Researcher: The target is a bacterial SnoaL-like domain-containing protein: MSIAAELLQLHLRWLVDDNRQWQELIADDIVWDLPYAPSLGHPLRLEGREAVLGHVAWFIGAVKDFRFFDAVVTATADPHHAVARVRAEGLIPSTGRTYRQEYVVFLTARDGHISHLREYFDPVQAALALDAPIAGVPSRSIG

The starting minibinder is: SEELKQELLRIFDETMALIKKYPDARDLYQRYYKLYYRFSKIVKDEELSDGETREKFRKVLKDLIEFKKEVEREVARREANQ

Modelled complex:
């Protein structure tokens, strides 16, 4: 198994369940891209260790009992790149709704650390769980 | 300490709601999450006494209130230019 695939397995295993160890996996200059996050009013890109750690801490506080399951981690021809398809679920305390999601996560490794994450999620699933609007999509009929 | 924690969480939520109006304002999100990280470290620190926790929360609260004022001014500036 490549270094990137191993790091991606640990990322999924530790992000929520052992966040202190997860923090040791990431590079100081980590970049986390979330191309569909702007649909929820959130930024496409987070840069640097502190912003990324703050984002993860915010997420852990917003979703109860969040867990990944049914992960499929695929190594690529480049041992420093890997991709995962993974399902997740949790409870959103603010709405009382269940958040269910399937993610595709691309990981780049550098010097034994995670240097880049590119995470695709379905913003409609997040909006439904959060009872939140989707940017650019009307939430009510035009009267 | 729990009361201060809940006050901080409320202000973080209010500030996020303002920033979300301008999703391309990457600097505001970066600063928001850096403040949130400072807050989260205090929450997780099992070595702090209640008094130490309250003191550290008050420092983050001061910076968060000031940051929220900066966000409010930026929102007002953008709305005035529309």
């Amino acid at each position: 198994m490549s270094i990137a695939a191993e790091l991606l397995q640990l990322h999924l295993r530790w992000l929520v369940d052992d966040n202190r160890q997860w923090q040791e996996l990431i590079a100081d200059d980590i970049v986390w891209d979330l191309p569909y996050a702007p649909s929820l009013g959130h930024p496409l890109r987070l840069e640097g260790r502190e912003a990324v750690l703050g984002h993860v801490a915010w997420f852990i506080g917003a979703v109860k009992d969040f867990r990944f399951f049914d992960a499929v981690v695929t190594a690529t021809a480049d041992p420093h790149h890997a991709v995962a398809r993974v399902r997740a679920e949790g409870l959103i305390p603010s709405t009382g709704r269940t958040y269910r999601q399937e993610y595709v996560v691309f990981l780049t490794a550098r010097d034994g650390h995670i240097s880049h994450l590119r995470e695709y999620f379905d913003p409609v699933q997040a909006a439904l769980a959060l009872d939140a609007p989707i940017a650019g999509v009307p939430s009510r009929s035009i009267g | 300490s729990e009361e201060l924690k809940q006050e901080l969480l409320r202000i973080f939520d209010e500030t996020m709601a303002l920033i979300k109006k301008y999703p391309d304002a990457r600097d505001l999100y970066q600063r928001y999450y850096k403040l949130y990280y400072r807050f989260s470290k205090i929450v997780k620190d099992e070595e702090l006494s209640d008094g130490e926790t309250r003191e550290k929360f008050r420092k983050v609260l001061k910076d968060l209130i000031e940051f929220k004022k900066e966000v409010e001014r930026e929102v007002a500036r953008r709305e005035a230019n529309q």

Modeller: Every structure and binding effect here is computed rather than measured.

Researcher: What would you expect the binder swaps P23Y, Q30M and K34N to do to binding?

Modeller: Probably weaken it greatly, so the start remains the incumbent, our best design so far. The binder's Gln30 hydrogen-bonds to the backbone of target Glu47, whereas methionine lacks the amide and only grazes that spot. Binder position 23 moves from target Gly41 to Ala135, and position 34 trades contact with target Glu50 for a hydrogen bond to the Ala51 backbone. Losing the glutamine's bond is a plausible cause, though the swaps come together.

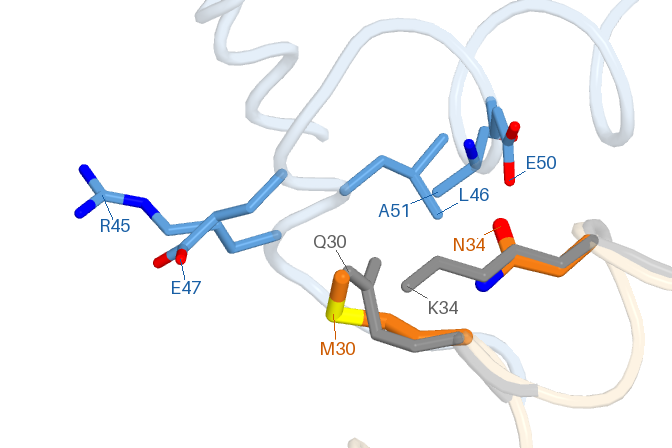
Q30M and K34N, with old side chains in gray, new ones in orange, and target residues including Glu47, Glu50 and Ala51 in blue. Dashes in these pictures mark polar contacts in a single prediction; the description keeps to bonds found in a majority of the models.

Researcher: Tag the variant with Y33Q, Y37M and K44Q as better, worse or a tie.

Modeller: Worse, by a wide predicted margin. In the incumbent, Tyr33 lies against target Leu46, Ala51, Gly54, His55 and Trp58. Binder Tyr37 covers target Glu50 and Leu53, and binder Lys44 hydrogen-bonds to target Asn19. The variant cannot be placed reliably, so I can only infer that it misses the broad aromatic surfaces.

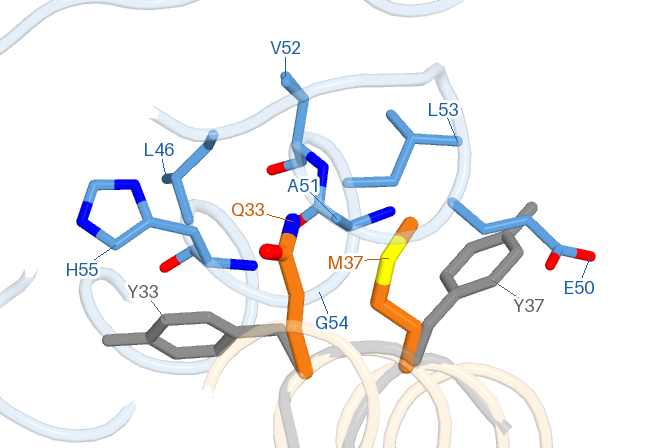
Y33Q and Y37M, laid onto the incumbent's pose near target Leu46, Glu50, Leu53 and His55.

Researcher: Suppose Q30Y, Y33Q and Y36K were present. Would this be a poorer binder?

Modeller: Yes, a much poorer one in the prediction, again with no dependable placement. It gives up the binder's Gln30 amide, its Tyr33 ring, and the Tyr36 ring that rests on target Ala57 and Trp58. A new tyrosine at position 30 apparently cannot compensate.

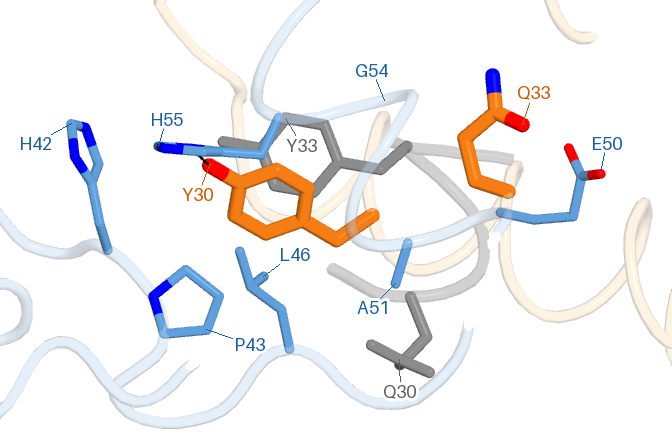
Y33Q and Q30Y beside target His42, Leu46, Ala51 and His55.

Researcher: Do P23V and Y29W weaken the interaction?

Modeller: No, it is predicted to tighten, and this becomes the incumbent. Binder Trp29 loses the tyrosine's hydrogen bond to the target's Gly41 backbone but stays against His42 and Pro43. Binder position 23 moves from target Gly41 to Pro38. The binder's Lys20, Arg26 and Lys34 also gain contact with target His42, Arg45 and Ala51, respectively. The larger indole may cover the target loop better, but this trial does not separate the swaps.

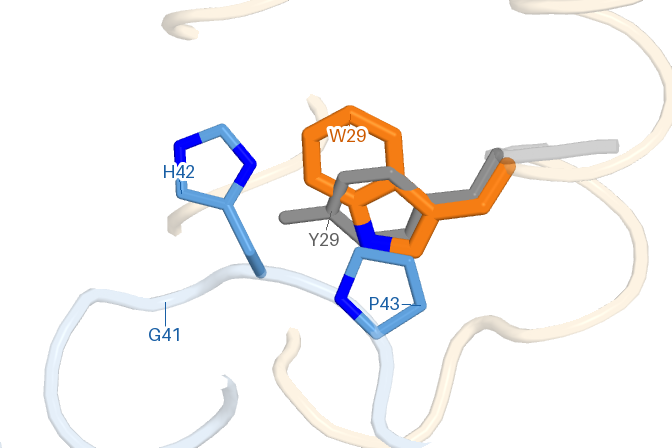
Y29W beside target Gly41, His42 and Pro43.

Researcher: What should Y33R, K34E and Y37R do to binding, if anything?

Modeller: I expect them to weaken it sharply. No trustworthy arrangement emerges, so the explanation is inference. Flexible, charged arginines replace rings that lie along the target helix, and glutamate replaces a lysine beside target Glu50, where like charges could repel.

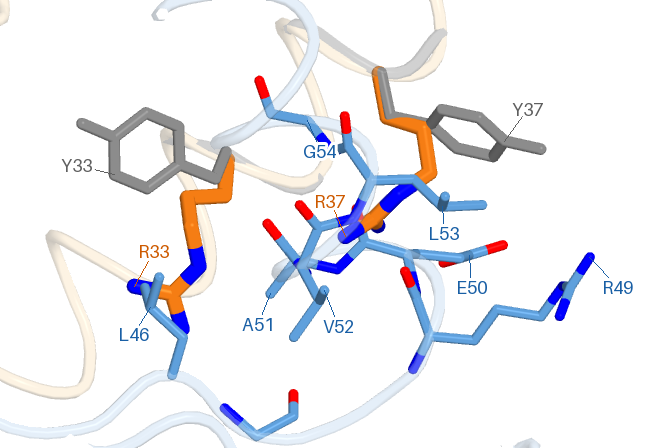
Y33R and Y37R, laid onto the incumbent's pose near target Leu46, Glu50, Ala51 and Leu53.

Researcher: Better, worse or a tie for K20H with Y33E?

Modeller: Worse, as modelled. Binder Glu33 touches and hydrogen-bonds to target His55 but loses the rest of the tyrosine's footprint. Binder His20 keeps a hydrogen bond to target His42 and meets Ala132. The binder shifts, and its Met16 leaves target His42. A polar link seems a poor exchange for a well-seated ring.

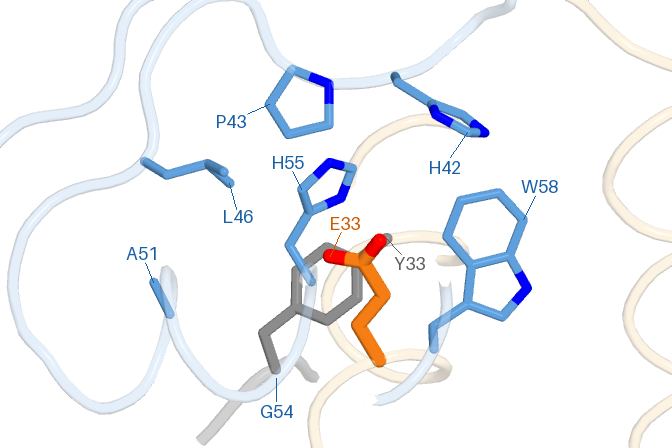
Y33E among target Leu46, Ala51, Gly54, His55 and Trp58.

Researcher: With Y36M and Y37F, would it become a poorer binder?

Modeller: No, it is predicted to be about as good, and the incumbent stays. Binder Phe37 still covers target Glu50 and Leu53, suggesting the hydroxyl is dispensable. Binder Met36 keeps target Trp58 and touches Gly54 instead of Ala57, so a flexible nonpolar chain seems adequate. The binder's Arg26 and Lys34 lose their contacts with target Arg45 and Ala51 at little apparent cost.

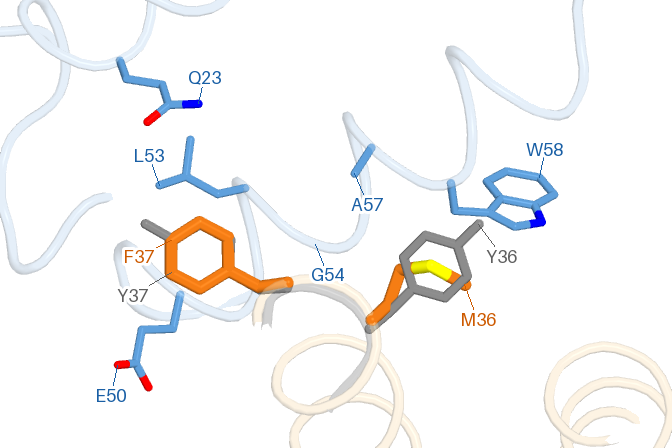
Y37F and Y36M beside target Glu50, Leu53, Gly54 and Trp58.

Researcher: Does Q30L with Y36F weaken the interaction?

Modeller: Yes, the computed weakening is large. Binder Phe36 retains target Ala57 and Trp58, but binder Leu30 cannot hydrogen-bond to the target's Glu47 backbone and lies on Pro43 instead. The binder repositions, gaining contacts with target Leu130, Pro133 and Ile134 while losing some with His42. That makes the missing glutamine my main suspect.

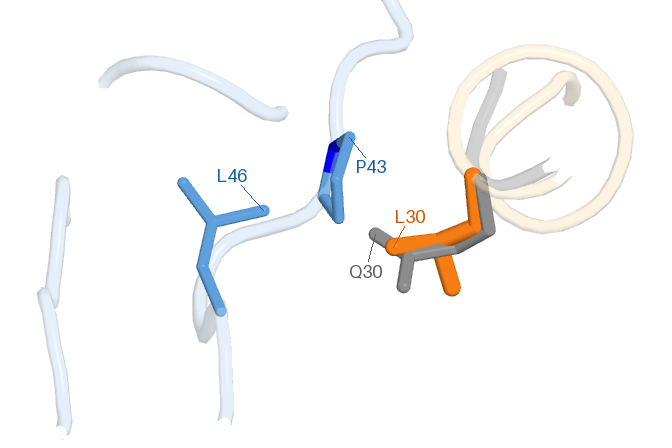
Q30L near target Pro43 and Leu46, with the old binder laid onto the new pose.

Researcher: What would you expect from M16Q and V23L?

Modeller: Probably no real change, so neither is carried forward. Binder Gln16 keeps the methionine's contact with target Trp58 but loses His42. Binder Leu23 leaves target Pro38 and finds no lasting partner. These contacts appear expendable in this setting.

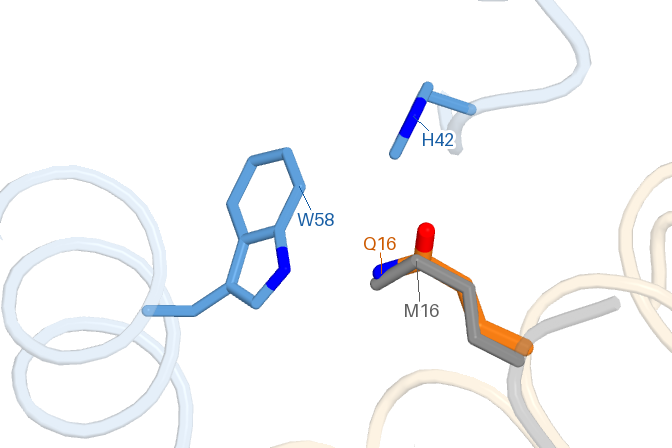
M16Q beside target His42 and Trp58.

Researcher: How would you tag Q30Y with S40M: better, worse or a tie?

Modeller: Far worse in the prediction. Binder Tyr30 rests on target Ala51 and forfeits the backbone bond to Glu47. Binder Met40 settles against target Ala57, which serine only brushed. The binder also gains a hydrogen bond from its Tyr33 to target His55 and a salt bridge from its Lys34 to target Glu50. These additions apparently cannot replace what glutamine supplies.

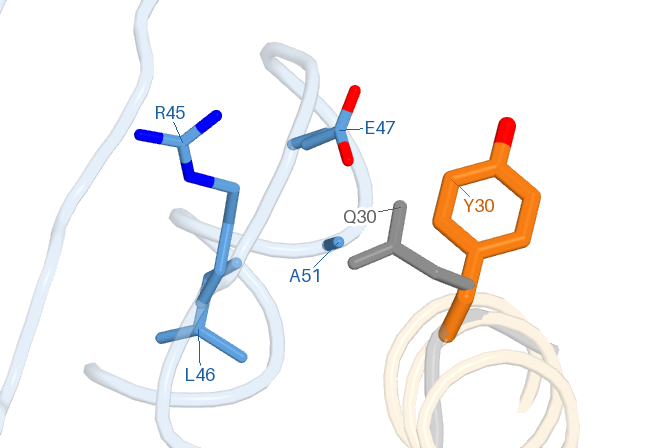
Q30Y beside target Arg45, Leu46, Glu47 and Ala51.

Researcher: Suppose it carried I19L, V23P and V60L. Would it bind more poorly?

Modeller: No, it is predicted to bind better, and all three swaps enter the incumbent. The binder's restored Pro23 fits against target Pro38, Gly41 and His42, where valine reached only Pro38. Binder Leu19 just skims target Gly41, binder Leu60 has no persistent target contact, and binder Lys20 no longer leans on target His42. Proline may steady the binder's loop and the leucines may adjust helix packing, but their shares are unknown.

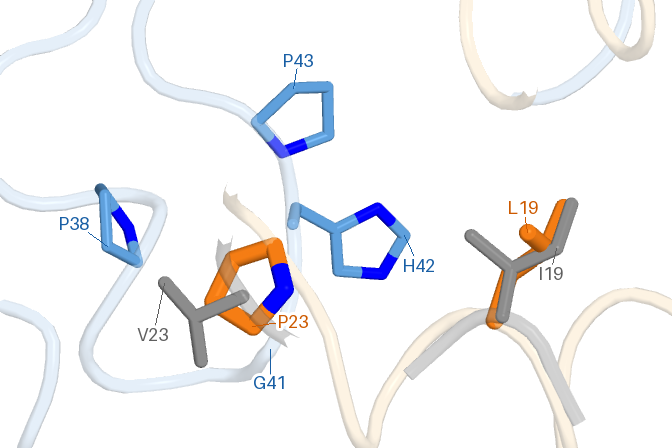
V23P and I19L beside target Pro38, Gly41, His42 and Pro43.

Researcher: Do M16N, P23T and Q30Y weaken the interaction?

Modeller: Yes, severely, according to the prediction. Binder Thr23 keeps proline's partners, but the shorter Asn16 scarcely reaches target His42 and Trp58, and binder Trp29 loses His42 too. Tyrosine at binder position 30 again exchanges the target's Glu47 backbone bond for contact with Ala51. The salt bridge to target Glu50 reappears without rescuing the design.

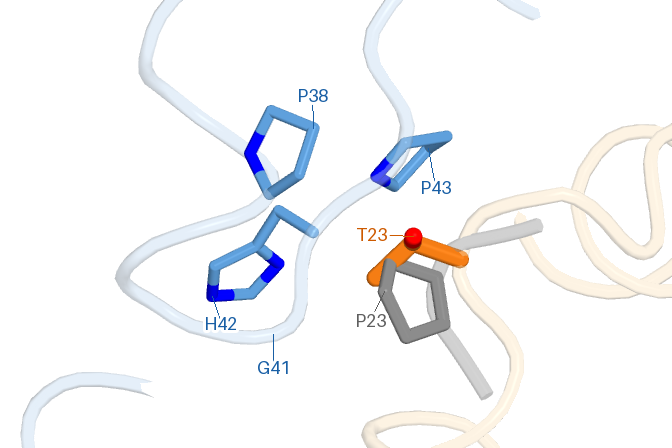
P23T beside target Pro38, Gly41, His42 and Pro43.

Researcher: What do you expect R26Y and Y36V to do to binding strength?

Modeller: Probably very little, and the incumbent stands. Binder Arg26 lies against target Arg45 and forms a salt bridge with Glu47, while tyrosine meets target Pro43 instead. Binder Val36 touches target Gly54 and Trp58, as methionine did. Neither that salt bridge nor a ring at position 36 seems essential.

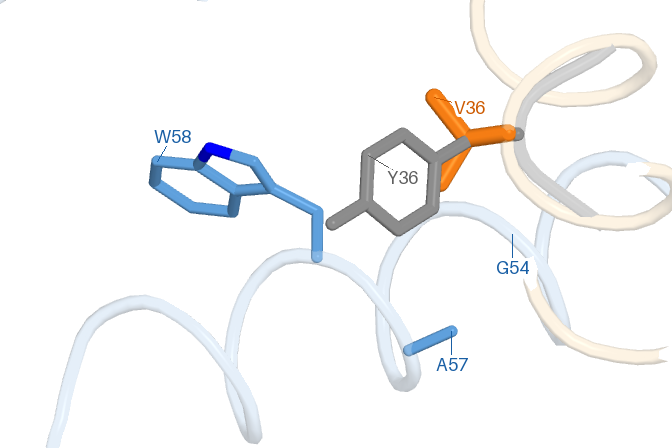
Y36V beside target Gly54, Ala57 and Trp58.

Researcher: Is the variant with M16F, P23F and R26D better, worse or tied?

Modeller: Much worse, as computed. Binder Phe16 keeps target His42 and Trp58, but binder Phe23 only grazes target Gly41, and binder Trp29 loses target His42. The binder's Asp26 finds no stable partner. A bulky ring may fit the loop badly, and aspartate may be repelled by target Glu47.

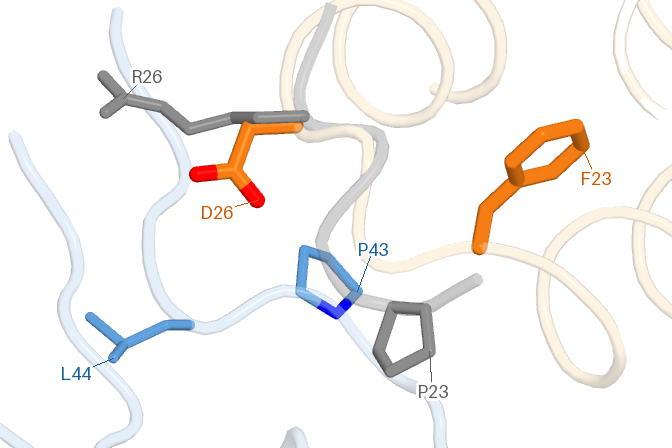
P23F and R26D near target Pro43 and Leu44, with the old binder laid onto the new pose.

Researcher: Would P23I, W29Y and Y33N make it a poorer binder?

Modeller: Yes, a far poorer one by prediction, with no reliable bound position. The incumbent's Tyr33 hydrogen-bonds to target His42 as well as covering the patch from Leu46 to Trp58. Asparagine is probably too small to do that, and the other swaps alter the binder's hold on the target loop at the same time.

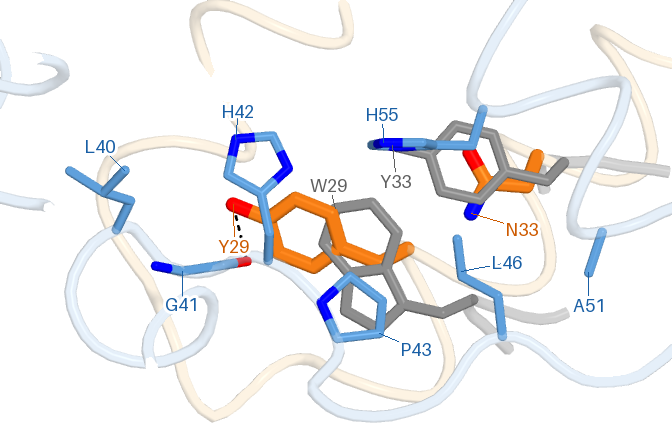
Y33N and W29Y beside target His42, Pro43, Leu46 and His55.

Researcher: Is the interaction weakened by K20L, W29L and Q30S?

Modeller: Yes, the predicted loss is large. Binder Leu20 keeps target Gly41, but binder Leu29 holds only target Pro43, losing His42. Binder Ser30 makes no bond to the target's Glu47 backbone, presumably because it is too short, so polarity alone may not suffice. The binder's Pro23 also comes off target His42, and its Arg26 off target Arg45.

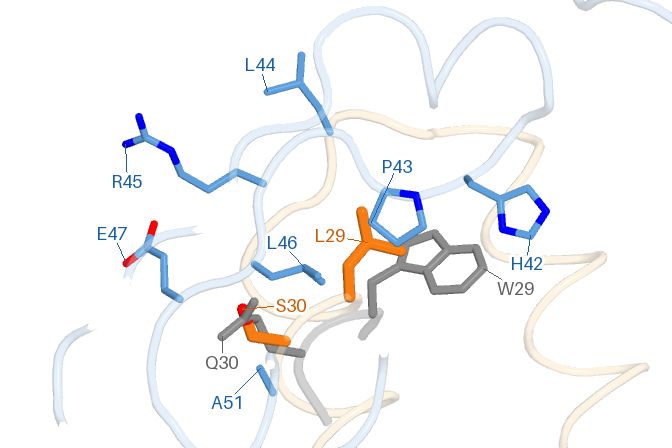
W29L and Q30S beside target His42, Pro43, Arg45 and Glu47.

Researcher: Which design ranks highest overall?

Modeller: The incumbent from trial 11, which differs from the start by I19L, Y29W and V60L. It is predicted to bind far better than the start, with a confidently modelled interface.

Its sequence is: SEELKQELLRIFDETMALLKKYPDARDLWQRYYKLYYRFSKIVKDEELSDGETREKFRKLLKDLIEFKKEVEREVARREANQ

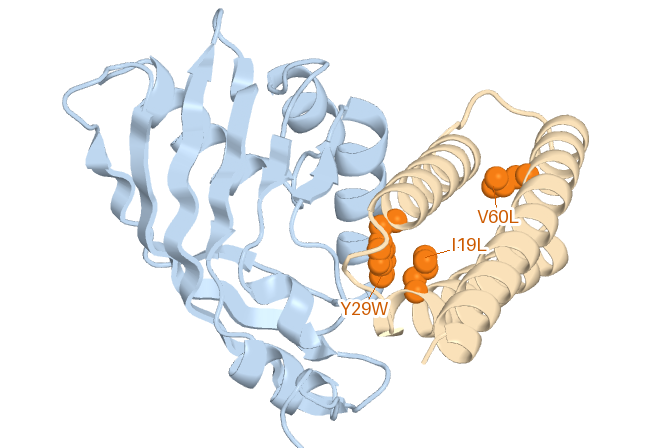
The whole final complex, with the target pale blue, the binder pale orange, and side chains that differ from the start as orange spheres.

Researcher: What does this target want from a binder?

Modeller: The predictions favor an interface built on the binder's second helix. Its Tyr33 spreads a ring over target Leu46 and the adjoining helix, its Gln30 reaches the target's Glu47 backbone with an amide, and its Trp29 covers target His42 and Pro43. Every variant replacing Gln30 or Tyr33 ranks lower, although each carries other swaps too. In the binder's loop, the best design has compact Pro23 against target Pro38, Gly41 and His42.

There is more freedom elsewhere on the binder. Position 36 accepts methionine or valine, 37 accepts phenylalanine, 26 accepts tyrosine, and 16 accepts glutamine. The predictions argue against small polar or charged residues at 33, and against nonpolar, aromatic or short replacements at 30. More tentatively, they disfavor aromatic rings at 23, an acid at 26, leucine at 29 and losing the ring at 37.